# Designing a minibinder against the oxidase UstYa

The target is the oxidase UstYa from Pleosporales fungi, and the sequence used here may cover only one domain.

Target sequence: MGFQQIPDPSQYHDLPTPIVWPGATVFTTSMTHQLHCLFAVVEVYSGLKANHPLPEDHHWHMIHCFDYMRQAIMCSADMSLEGLETTFPDHNGGSDGWDSKHVCKDYGEVRKWLEGVRAYDDQEIF

Starting binder, 65 residues: VSSYSPKQKSEIVIRLFETFLDYFEIAGIATEKNRKRALNTGKNLAIAVGASPDAAERLEKIYRQ

The predicted pose of the binder on its target:
Amino acid sequence: MGFQQIPDPSQYHDLPTPIVWPGATVFTTSMTHQLHCLFAVVEVYSGLKANHPLPEDHHWHMIHCFDYMRQAIMCSADMSLEGLETTFPDHNGGSDGWDSKHVCKDYGEVRKWLEGVRAYDDQEIF
Amino acid sequence: VSSYSPKQKSEIVIRLFETFLDYFEIAGIATEKNRKRALNTGKNLAIAVGASPDAAERLEKIYRQ
């Protein structure tokens, strides 16, 4: 999970209780937390299938990630409609979501913001 | 419900790996340790889902960039 330092927290309304590090006040973002959760799920799933040792705390990490992602999905509530699949047809009359259109944030702008406010390079992930 | 080919599974595995490396970079966590962890995860995922045999080589190529 990446951490960000807000240069002037007083400019923001309703900031949550910050994390206090030596010489810094930091936050994380929900988007980077969700990406961390996705990585953790992929790591545990693939490790189980490969019979690789998993971290001792993996069951707590997984239940947390499932609950976090559940809430994030419900919060965004993307109402984009999905119809008959036409991009990768398999002739079963179903939908795989490839033919749906979405209104998205500009991910290039999100990336620029995150690069500008990250607290440290080479942070650990859990 | 559609069924993915081994080649389509490889493309998804590659896209996930690229997404994780990009996330590591923008969040400042792209250490060699973390990048290797993501590479190993991608290789394990490719095996787990039955991606095409070239997936591991493609992941290595991206990792070395």

The site centres on a target helix carrying L35, F39, V42 and E43. Nearby are a helix bearing R111 and E115, the loop from R118 to I125, the N-terminus, and loop residues D90 and W98. The binder meets this surface mainly with its first two helices and the loop between them.

All structures and binding effects here are computed, not measured. Each mutant is built on, and compared with, the best design so far, called the working design.

## 1. D22L, A30N and R37I

The binder's D22 forms a salt bridge with target R111, and its A30 grazes target D122. Binder R37 pairs with target E43 and lies against F39. The predicted binding verdict on D22L, A30N and R37I together: worsened.

No reliable pose emerges, so the new contacts are unknown. Losing both charge pairs may be responsible, but no single mutation can be blamed.

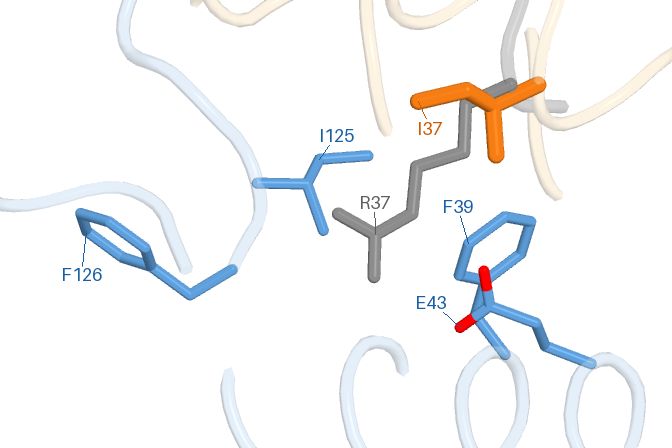
Binder R37I near target F39, E43, I125 and F126, with the old side chain gray, the new one orange and target residues blue. These views use one predicted model apiece and draw its polar contacts as dashes; a bond that most other predictions lack is treated as absent in the text.

## 2. I26R

I26, in the binder's first helix, rests against target R111, L114 and E115. If the binder acquires I26R, the complex is expected to be about as stable as before.

The arginine still lies against R111 and L114 and forms a salt bridge with E115. Repulsion from R111 may cancel that gain. I26 stays.

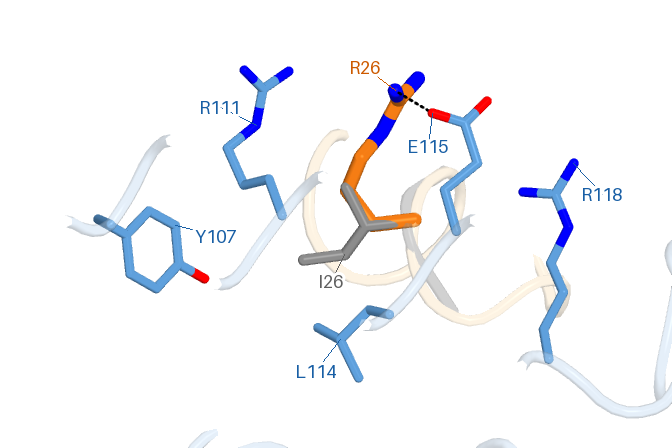
Binder I26R beside target R111, L114 and E115.

## 3. F24L

F24, also in the first helix, contacts target F39 and I125. Relative to the working design, F24L gives an equivalent binder in the prediction.

Leucine makes no lasting target contact, but binder Y23 now reaches target F39 and binder R37 reaches target F126. These neighbours may compensate for the missing ring. F24 is kept.

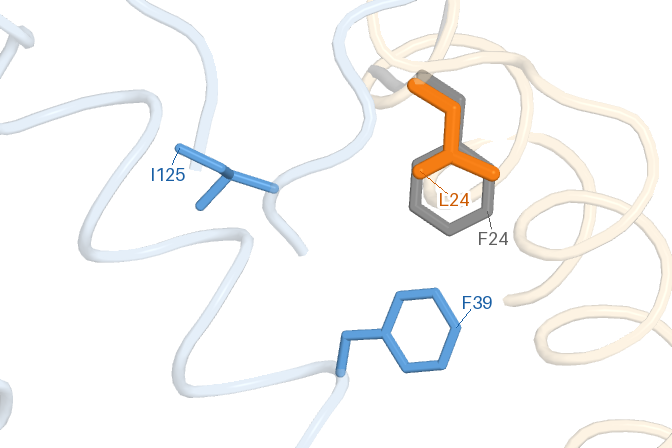
Binder F24L with target F39 and I125.

## 4. S2E, R37E and N44D

Near the binder's N-terminus, S2 makes a backbone hydrogen bond to target D90. In its second helix, R37 pairs with target E43, while N44 touches target S46 and A50 and hydrogen-bonds to H52. With S2E, R37E and N44D, computed binding holds steady.

Binder D44 preserves the asparagine's contacts, but E2 loses D90 and E37 puts a negative charge near target E43. The contacts do not explain why this is tolerated. None of the three is adopted.

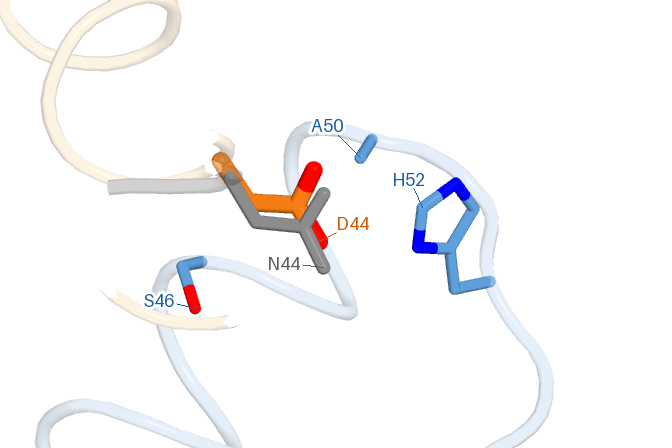
Binder N44D near target S46, A50 and H52.

## 5. A38Y

A38, in the binder's second helix, sits against target F39. With A38Y, the modelled complex is roughly as stable as before.

Tyrosine touches the same F39. Elsewhere, binder F17 gains contact with target V42 and the binder's A27 backbone bonds to target Q123, while binder N44 loses target A50. There seems to be room for a ring but little reward, and A38 remains.

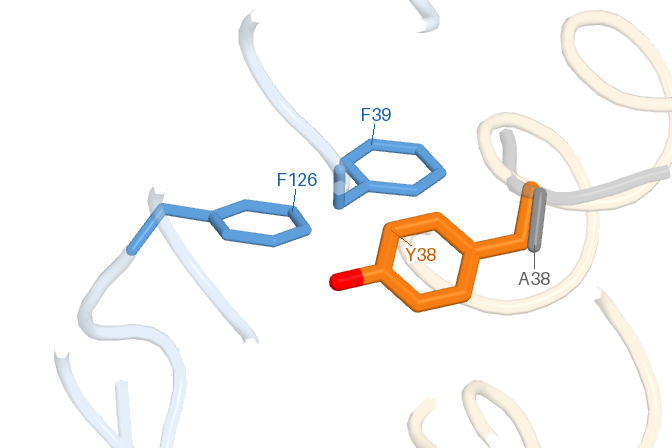
Binder A38Y next to target F39 and F126.

## 6. Y23N

Y23, in the binder's first helix, lies against target T32, L35 and H36 and hydrogen-bonds to the backbone of M1. Compared with the working design, Y23N is predicted to bind better.

Asparagine gives up M1 and H36, keeps T32 and L35, and hydrogen-bonds to the T32 backbone. Binder I26 now reaches target T32 too. The short amide probably lets the helix settle closer while satisfying a backbone polar group. Y23N joins the working design.

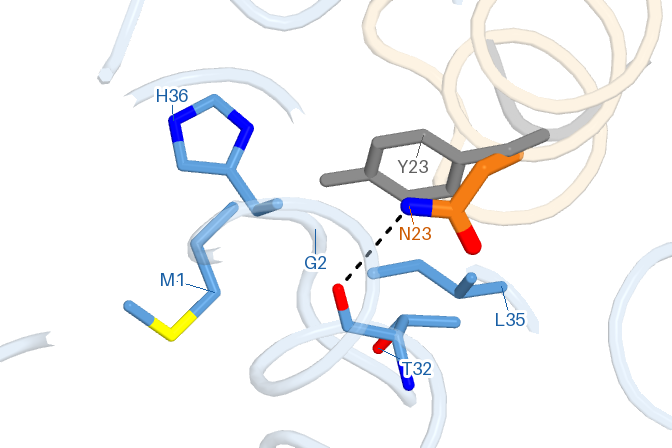
Binder Y23N among target M1, T32, L35 and H36.

## 7. N44D

Binder N44 now touches target S46 and hydrogen-bonds to H52. The computed verdict for N44D on its own: steady.

Aspartate retains both interactions and adds contact with target A50. The two side chains are similar in shape and both accept hydrogen bonds, which may be why the charge matters little. N44 stays.

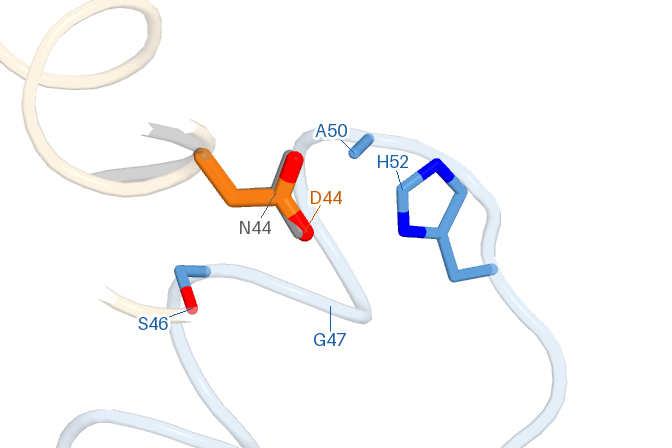
Binder N44D beside target S46, A50 and H52.

## 8. R37Y

Binder R37 lies against target F39 and forms a salt bridge with E43. Should the binder take R37Y, the complex is predicted to be less stable.

Tyrosine touches both residues and hydrogen-bonds to E43, but the charge pair is gone. That may be only part of the reason, since glutamate was tolerated here in mutant 4. A rigid ring may also suit this spot less than a flexible, charged chain. R37 is retained.

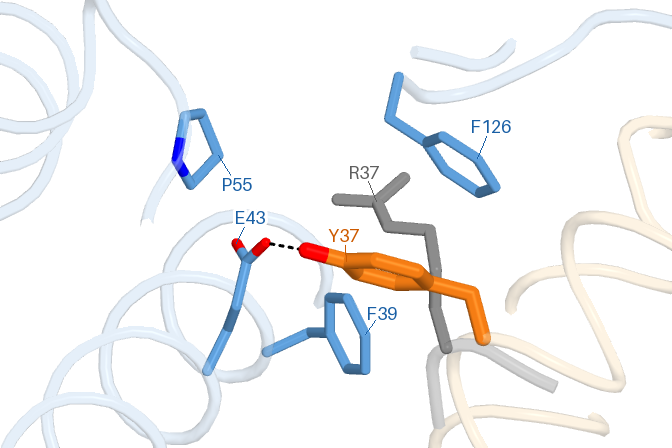
Binder R37Y with target F39 and E43.

## 9. A48Q

A48, late in the binder's second helix, contacts target Y45 and K49. Against the working design, A48Q makes a comparable binder by prediction.

Glutamine keeps K49 and hydrogen-bonds to target S46, including its backbone. Binder F17 gains target F39 and V42, but binder R37, N44 and L45 each lose some packing. The gains and losses appear to balance, and A48 stays.

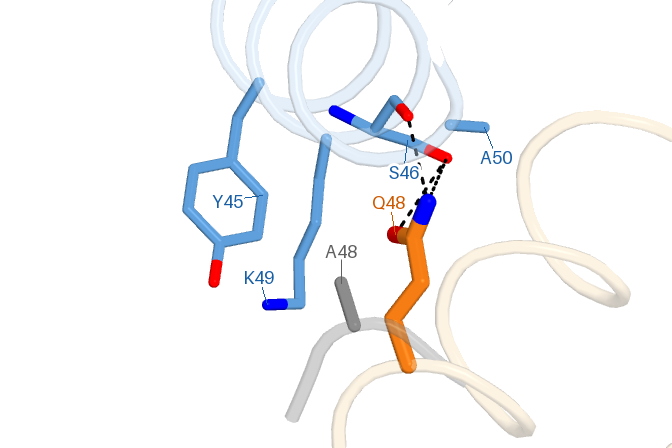
Binder A48Q near target Y45, S46 and K49.

## 10. E25Y

In the working design, E25 of the binder's first helix only brushes target R111 and R118. The predicted verdict on binding with E25Y: improved.

Tyrosine lies against target E115 and R118, hydrogen-bonds to E115, and bonds to R118 through its backbone. The backbones of binder I26 and A27 also gain bonds to target Q4 and F3, respectively. The ring probably offers a broader packing surface and, unlike glutamate, can donate a hydrogen bond to E115. E25Y is carried forward.

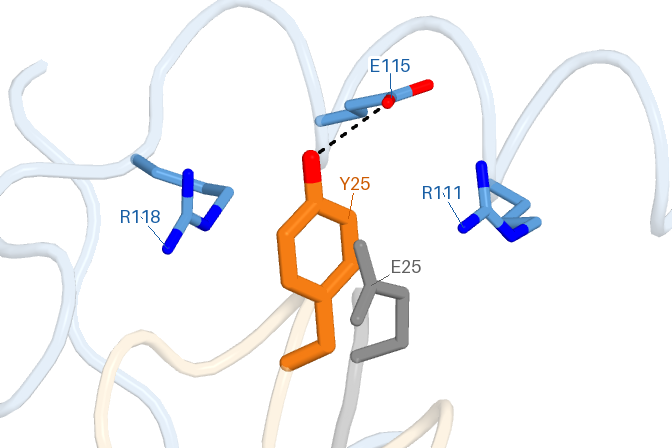
Binder E25Y alongside target R111, E115 and R118.

## 11. N23L, F24A and N44F

Binder N23 bonds to the target's T32 backbone and touches L35, and binder F24 contacts target H36 and F39. Binder N44 bonds to target H52 beside S46 and A50. Given N23L, F24A and N44F, the modelled complex becomes less stable.

Binder L23 and F44 keep the packing but lack the hydrogen bonds, and A24 has no consistent contact. Binder I26 also loses target Q4 and T32. The missing polar bonds are a plausible cause, though the effects cannot be separated. All three are discarded.

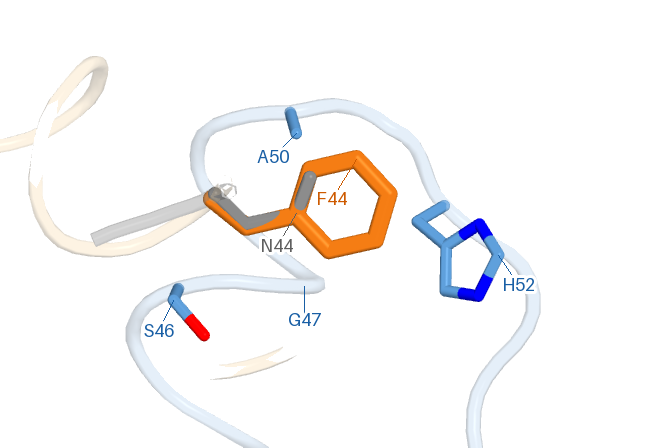
Binder N44F near target S46, A50 and H52.

## 12. D22Y

Binder D22 touches target R111 and forms a salt bridge with it. Relative to the working design, D22Y is expected to bind about equally well.

Tyrosine lies against R111 and hydrogen-bonds to both R111 and E115. However, binder Y25 loses its own bond to E115, and binder G28 loses a backbone bond to target D122. The new bonds seem merely to replace old ones, so D22 stays.

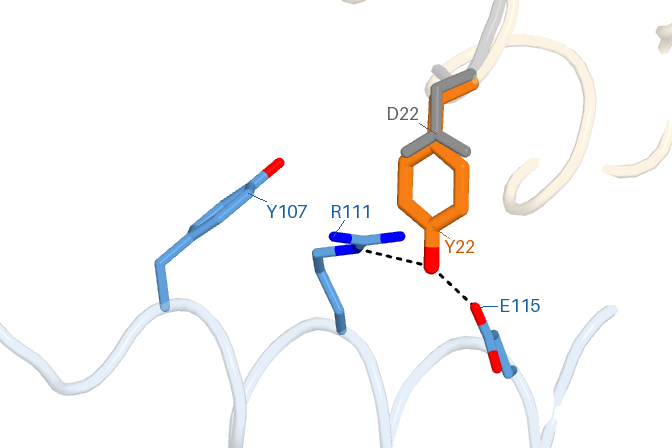
Binder D22Y with target Y107, R111 and E115.

## 13. L45Y

L45, in the binder's second helix, rests on target V42 and Y45. The modelled binding verdict for L45Y: steady.

The new tyrosine has the same partners. Binder F17 gains target F39 and V42, while binder N44 loses target S46 and A50. Either side chain apparently covers this hydrophobic patch adequately, and the working design is unchanged.

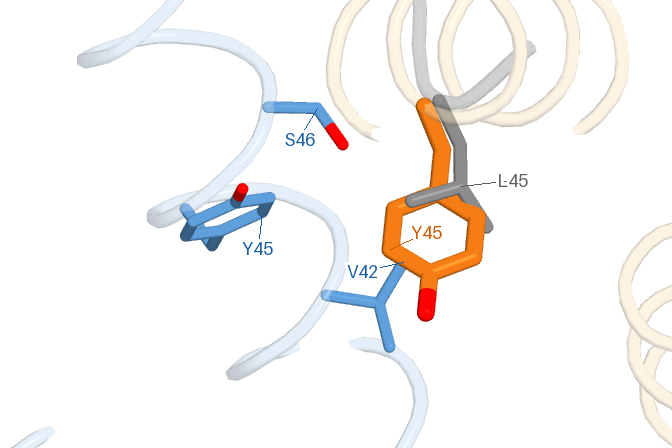
Binder L45Y against target V42, Y45 and S46.

## 14. Y4I

Y4, in the binder's N-terminal loop, hydrogen-bonds to target W98. Assuming the binder gains Y4I, the predicted stability of the complex is about the same.

Isoleucine cannot make that bond and leans on target F88 instead, while binder I12 meets W98. Nonpolar contact may make up for the lost bond. Y4 is kept.

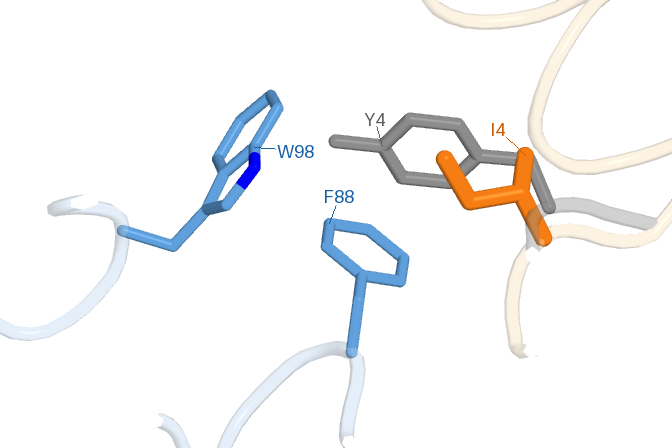
Binder Y4I near target F88 and W98.

## 15. N23P, I26V and A55V

Binder N23 bonds to the target's T32 backbone. Binder I26 contacts target T32, R111 and L114, with a backbone bond to Q4, and A55 in the third helix has no regular target contact. Next to the working design, N23P, I26V and A55V make a poorer binder in the prediction.

The pose shifts: binder P23 only skims target R118, V26 hardly reaches target I125, and V55 stays clear. Binder F20, F24 and Y25 also lose interactions. Proline may distort the first helix, as it lacks a backbone NH, but its effect is not isolated. None is adopted.

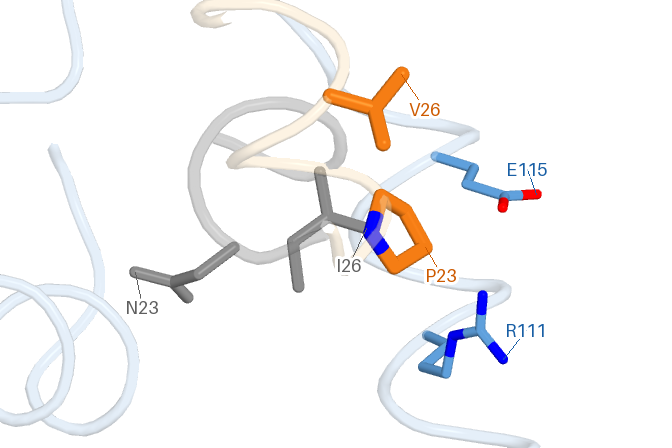
Binder I26V and N23P near target R111 and E115, with the old binder laid onto the new pose.

## 16. A27S, G28S and L45Y

A27, ending the binder's first helix, touches target G2 and shares a backbone bond with F3. Binder G28, in the following loop, bonds to the backbone of target D122 and Q123, and binder L45 contacts target V42 and Y45. With A27S, G28S and L45Y, predicted binding is improved.

Binder S27 and Y45 keep their predecessors' contacts, while S28 switches to a hydrogen bond with the target's A119 backbone. Binder F17 and A38 gain packing on target F39 as binder R37 loses it. L45Y alone was neutral, which points to the serines, perhaps the new A119 bond, though neither is tested alone. All three are carried forward.

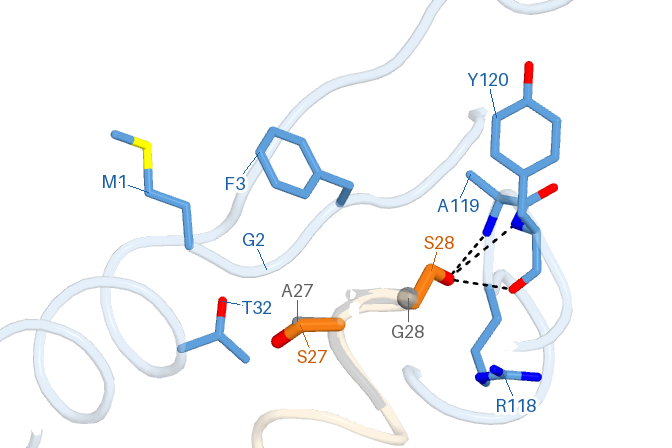
Binder G28S and A27S near target G2, F3 and A119.

## The resulting design

The best design carries Y23N, E25Y, A27S, G28S and L45Y. It is predicted to bind far better than the starting binder, with a confidently modelled interface.

Final sequence: VSSYSPKQKSEIVIRLFETFLDNFYISSIATEKNRKRALNTGKNYAIAVGASPDAAERLEKIYRQ

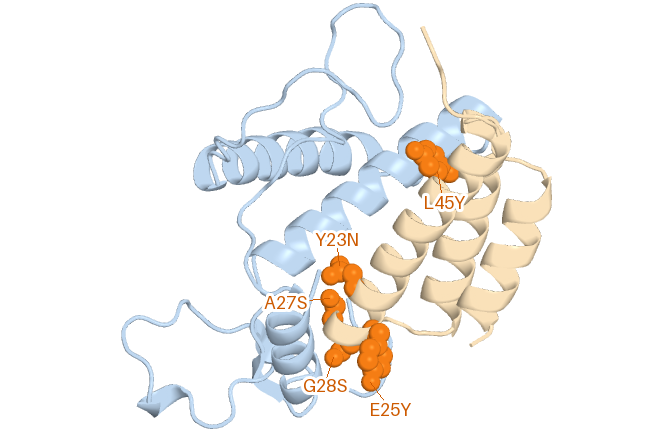
The whole final complex, with the target pale blue, the binder pale orange and side chains that differ from the start as orange spheres.

## What the target wants

The predictions favor hydrophobic cover over target L38, F39, V42 and Y45, supplied by binder F17, F20, F24, A38, T41 and leucine or tyrosine at 45. Extra bulk at binder position 38 or 45 adds little by itself.

The clearest predicted gains lie along the binder's first helix. Position 23 favors a short amide bonding to the target's T32 backbone, and 25 favors tyrosine against target E115 and R118. Isoleucine suits 26, between target T32 and L114. Serines at 27 and 28 are favored as part of a set with L45Y.

Around this core, binder D22, K33 and R37 pair with target R111, E124 and E43, and binder N44 bonds to target H52. Several of these positions tolerate substitution, but new polar bonds there or at 48 bring no predicted gain. The predictions argue against tyrosine at 37 and, less specifically, against combinations that replace several polar partners with nonpolar ones or put proline in the first helix.